Designing a nanobody against an Eikenella DUF3577 protein

The target was a DUF3577 domain-containing protein from Eikenella: MSNQVQNVPAYFDLTADGVGFMNRPRVVQGKRGSEYFSCTIQALHGDADEKSRFDVRIVGGKAKELFAKLLEEFPDLLSSDYKRRPTVFVGFRVGDLRPVVFETNSKNDKNEPVKVNTPSIDARLLKFKFIKVNRQVWYTEKNDTQAPVSENAAA

The starting nanobody, numbered sequentially along its chain, was: QVQLQESGGGLVQPGGSLRLSCSASGSIKYILAMGWYRQALGKQRELVANIYILGIEEYIDSVKGRFTISRDNAKNMVYLQMNSLKPEDTAVYFCNAVYLPGPYSAGEIDYWGQGTQVTVSS

All structures and binding effects here are predictions, not measurements, and may be mistaken.

Round 1. N50Q lengthened a CDR2 amide that only grazed the target's R135. Predicted affinity increased, and the mutation entered the baseline. Q50 still made only marginal contact with R135, so the contacts did not explain the gain.

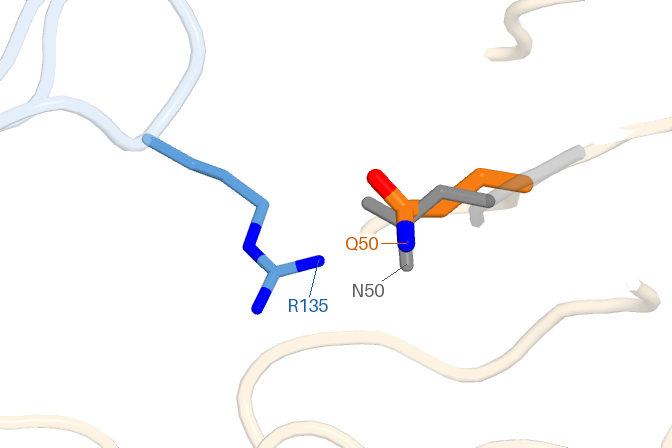
N50Q beside target R135, with the old side chain in gray, the new one in orange and target residues in blue. Throughout, dashed lines are the polar contacts of just the one model drawn; the discussion ignores those that don't recur across predictions.

Round 2. I53L and I56L moved the branch point of two CDR2 side chains. I53 had rested against target L44 and A48, while I56 brushed F21 and T87. The pair ranked far worse and was discarded. The variant could not be placed reliably on the target. Side-chain shape seemed to matter even with size and hydrophobicity unchanged, though either mutation could have been responsible.

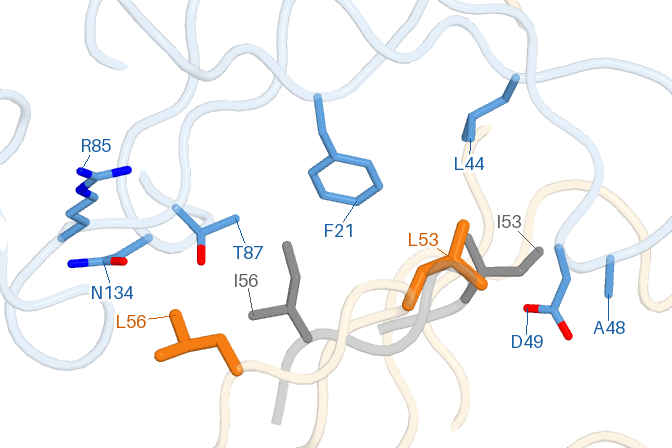
I53L and I56L among target F21, L44, A48, D49 and T87.

Round 3. E58G removed a CDR2 side chain that hydrogen-bonded to target T87. Predicted affinity fell sharply, so E58 stayed. No trustworthy binding mode emerged, probably because glycine both gave up that bond and made the backbone more flexible.

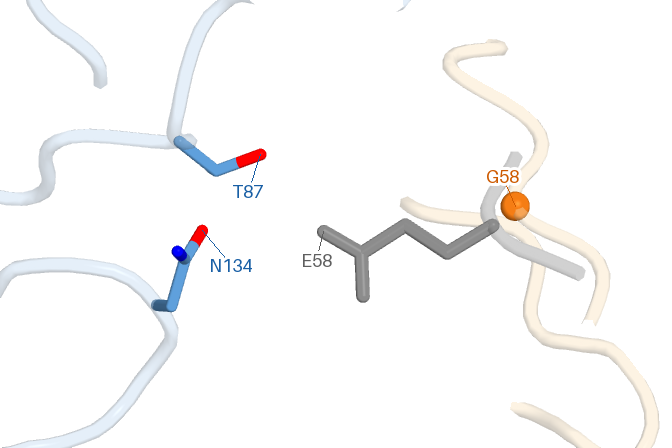
E58G near target T87 and N134.

Round 4. L54K put a charge on a CDR2 leucine nestled among target F21, L44, D49 and K51, and L100I reshaped a CDR3 leucine lying against F89. Together they scored far below the baseline and were dropped. The binder's position became uncertain. A lysine would plausibly suit the hydrophobic F21 and L44 poorly, but L100I may also have contributed.

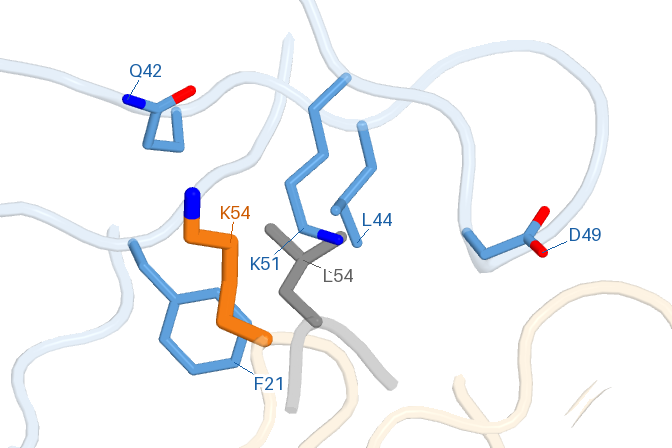
L54K with target F21, Q42, L44, D49 and K51.

Round 5. Q50M replaced the glutamine at the edge of target R135 with a nonpolar side chain of similar length. The variant ranked worse, and Q50 was retained. With no dependable model of the complex, I could only infer that an amide, which can accept a hydrogen bond, made a better neighbour for the arginine.

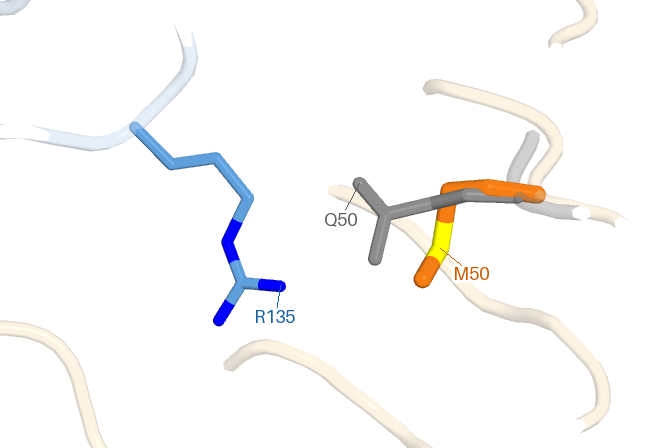
Q50M next to target R135.

Round 6. I56K and G107D added a positive charge to CDR2 and a negative one to CDR3. I56 had made glancing contact with target F21 and T87, and G107 with K132. Predicted affinity rose substantially, and both joined the baseline. K56 formed hydrogen bonds to T87 and the backbone of R85, whereas D107 found no lasting partner. The long, polar lysine offered the more visible explanation, but it was not tested alone.

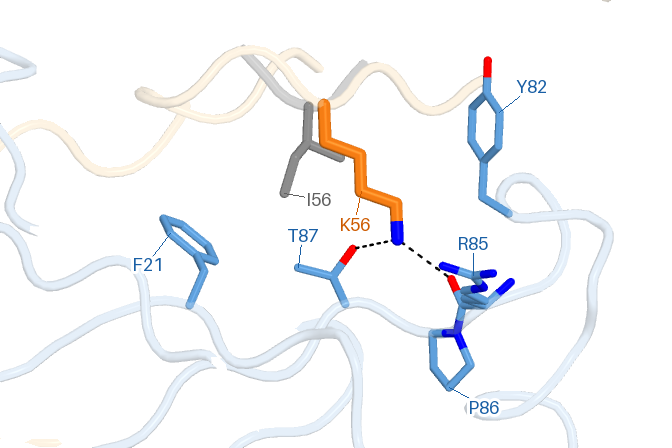
I56K with target F21, Y82, R85, P86 and T87.

Round 7. I53V and V98A trimmed two hydrophobic residues. I53 lay against target F21, L44, A48 and D49, and V98, in CDR3, against R135. This design scored above the baseline and replaced it. V53 kept F21, L44 and A48, A98 only skimmed R135, and the binder's K56 gained contact with target Y82. Less bulk may have let the nanobody settle more comfortably, though the two contributions could not be separated.

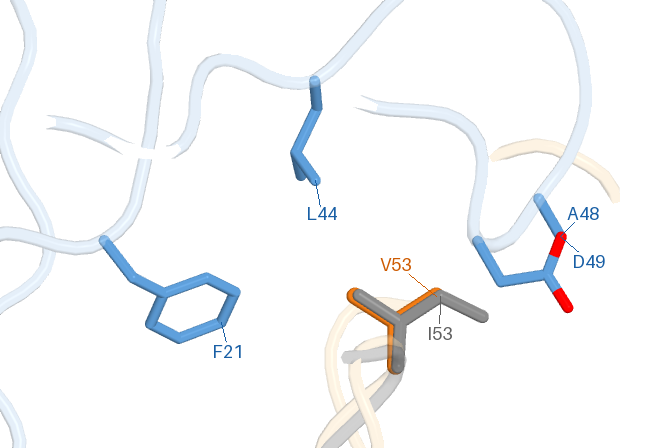
I53V against target F21, L44, A48 and D49.

Round 8. L54S shrank the leucine contacting target F21, L44, D49 and K51, while Y104F took the hydroxyl off a CDR3 ring lying over D17 and G18. The combination was expected to reduce affinity greatly and was not kept. F104 preserved the tyrosine's contacts, but S54 retained only a faint touch on F21. The binder's L32 also lost F21, V53 lost L44, and N73 lost its hydrogen bond to D49. A new bond from N96 to target R135 did not compensate. The pattern suggested that L54 had been supporting a whole patch of the interface.

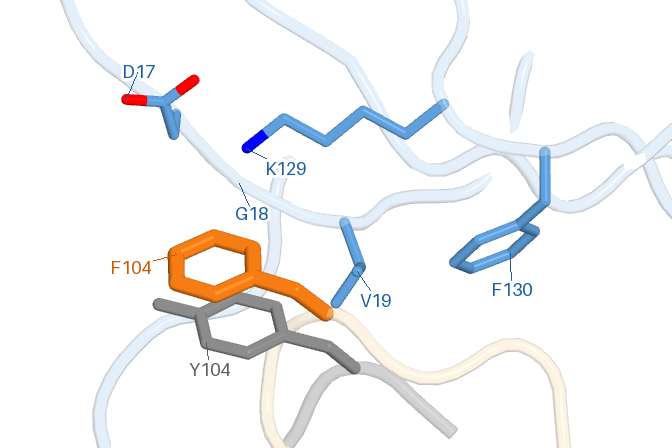
Y104F near target D17, G18, V19, K129 and F130.

Round 9. P103D and E108R both altered CDR3. P103 had lightly touched target V19, and E108 lay along K132 and R135, forming salt bridges with both. Predicted affinity decreased steeply, and the baseline stood. No convincing complex was obtained. Reversing the charge facing two basic residues was the likeliest cause, although losing the proline could also have loosened the loop.

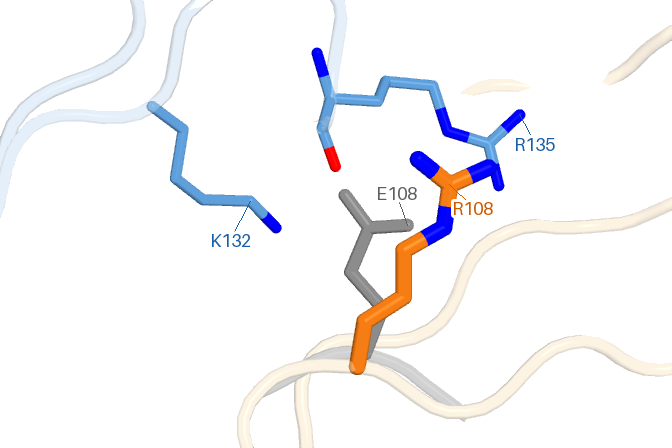
E108R, with the variant laid onto the earlier design's pose, beside target K132 and R135.

Round 10. A98S added a hydroxyl to the alanine just within reach of target R135. It scored below the baseline and was set aside. S98 did form a hydrogen bond to R135, but that may not have repaid the cost of stripping water from the hydroxyl.

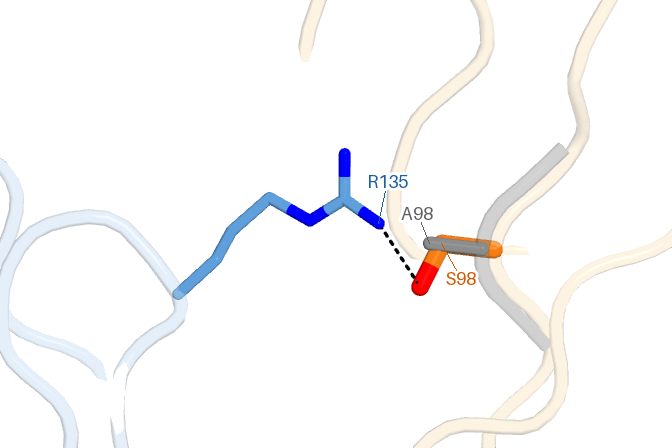
A98S beside target R135.

Round 11. V53F enlarged the valine resting on target F21, L44 and A48. K56L replaced the lysine that leaned on Y82 and bonded to T87 and the R85 backbone. The design ranked far worse, so neither mutation was carried forward. Its placement was unresolved, but there were two plausible faults: phenylalanine could have crowded the site, and leucine could not make the lysine's hydrogen bonds.

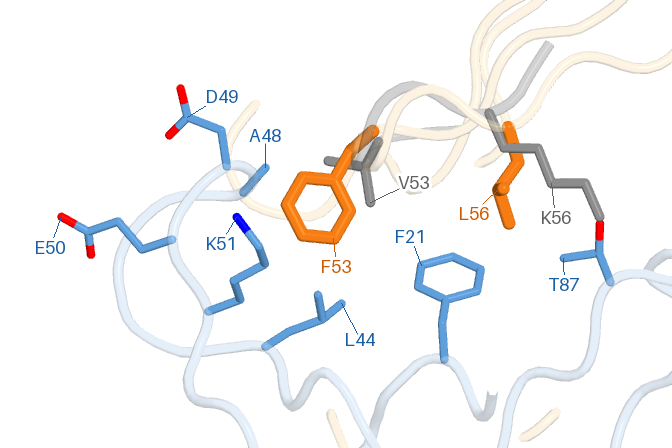
V53F and K56L with target F21, L44, A48, D49, K51 and T87.

Round 12. P101R and A106P removed one proline from CDR3 and introduced another. P101 had no persistent target contact, while A106 sat against target F130 and hydrogen-bonded through its backbone to K132. The pair was expected to enhance affinity and became part of the baseline. R101 likewise had no regular partner, and P106 kept both of the alanine's interactions. Proline may have stiffened the loop in a useful shape, but the contacts gave no explanation and neither mutation was isolated.

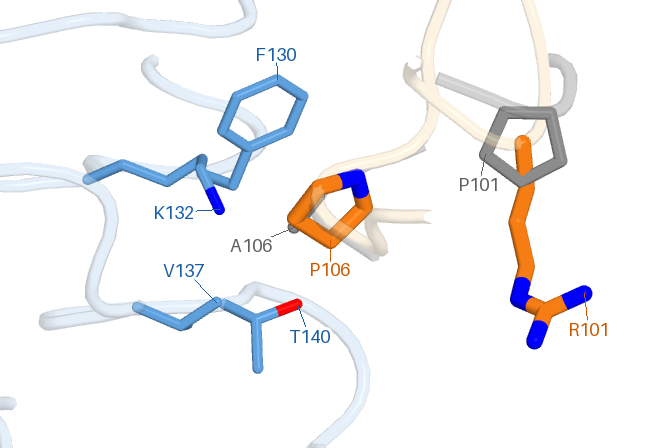
A106P and P101R, shown with target F130, K132, V137 and T140.

Round 13. P106M and D107W put larger side chains into CDR3. P106 had the F130 contact and the backbone bond to K132, and D107 had no stable hold on the target. Predicted affinity was essentially unchanged, so the baseline remained. M106 kept the proline's interactions and added target V137 and T140, while W107 reached D144 and P148. However, the nanobody shifted: V53 traded D49 for A48, and E108 no longer lay closely along K132. The added contact was perhaps offset by that rearrangement.

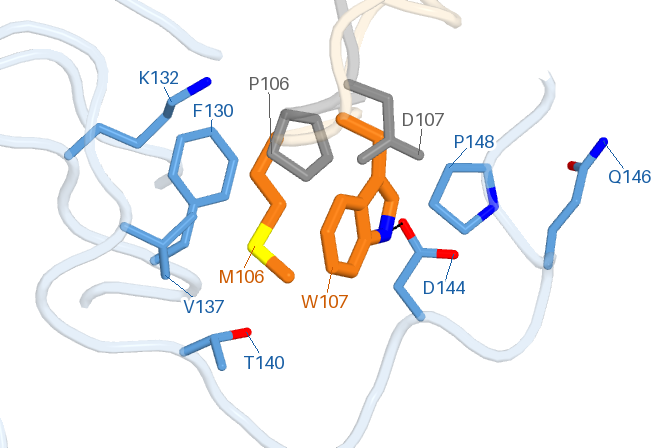
P106M and D107W with target F130, K132, V137, T140, D144 and P148.

Round 14. L32R changed a CDR1 leucine touching target F21 and F89, and L100M changed the CDR3 leucine that also met F89. Predicted affinity fell, and both leucines stayed. The new residues each still reached F89, but R32 lost F21 and brought positive charge close to target K132 and R135. The binder's E108 also lost its snug fit against those two residues. Repulsion from R32 was a reasonable explanation, though M100 could not be cleared.

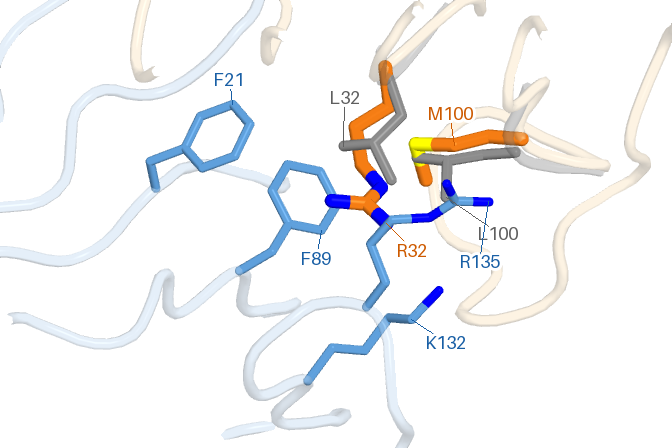
L32R and L100M with target F21, F89, K132 and R135.

Round 15. K29H replaced a CDR1 lysine lying against target D47, and Y52I replaced a CDR2 ring spanning F21, T87 and R135. The variant scored well below the baseline, a large loss, and was discarded. H29 made no consistent contact, I52 retained only F21, and the binder's V53 lost D49. Both new side chains probably lacked the reach of the old ones, and the mostly neutral histidine would have been less attracted to D47.

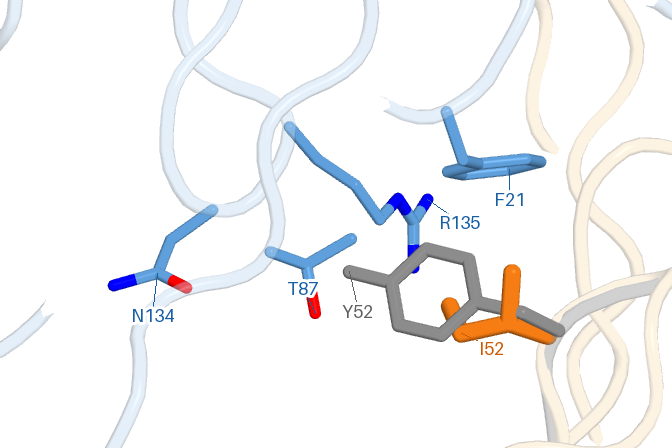
Y52I with target F21, T87, N134 and R135.

The best design was the baseline established in round 12, carrying N50Q, I53V, I56K, V98A, P101R, A106P and G107D. It ranked far better than the start, and its interface was predicted with confidence. Its sequence was: QVQLQESGGGLVQPGGSLRLSCSASGSIKYILAMGWYRQALGKQRELVAQIYVLGKEEYIDSVKGRFTISRDNAKNMVYLQMNSLKPEDTAVYFCNAAYLRGPYSPDEIDYWGQGTQVTVSS

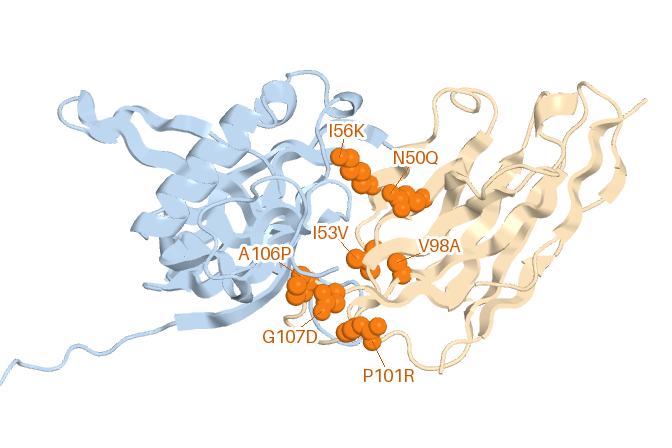
The final complex, with the target in pale blue, the nanobody in pale orange and side chains that differ from the start as orange spheres.

Overall, the predictions favored a closely fitted hydrophobic cover for target F21, L44 and F89. The binder supplied this with leucines at 32, 54 and 100, a compact valine at 53, and a tyrosine at 52 that also reached T87 and R135. Around that patch, they favored polar partners: K56 for T87 and the R85 backbone, E58 for T87, framework N73 for D49, and K29 beside D47.

The target's basic K132 and R135 were best met by the acidic E108, with D110 and, in the final model, Q50 also bonding to R135, and a small alanine at 98. Further along CDR3, Y104 covered target D17 and G18, while P106 lay against F130 and bonded through its backbone to K132.

The models argued against positive charge facing K132 and R135, a charged or small polar residue at 54, a larger one at 53, and removal of the side chain at 58. Only the last of these was tested alone. An extra hydrogen bond or a wider footprint was not, in itself, enough to raise predicted affinity.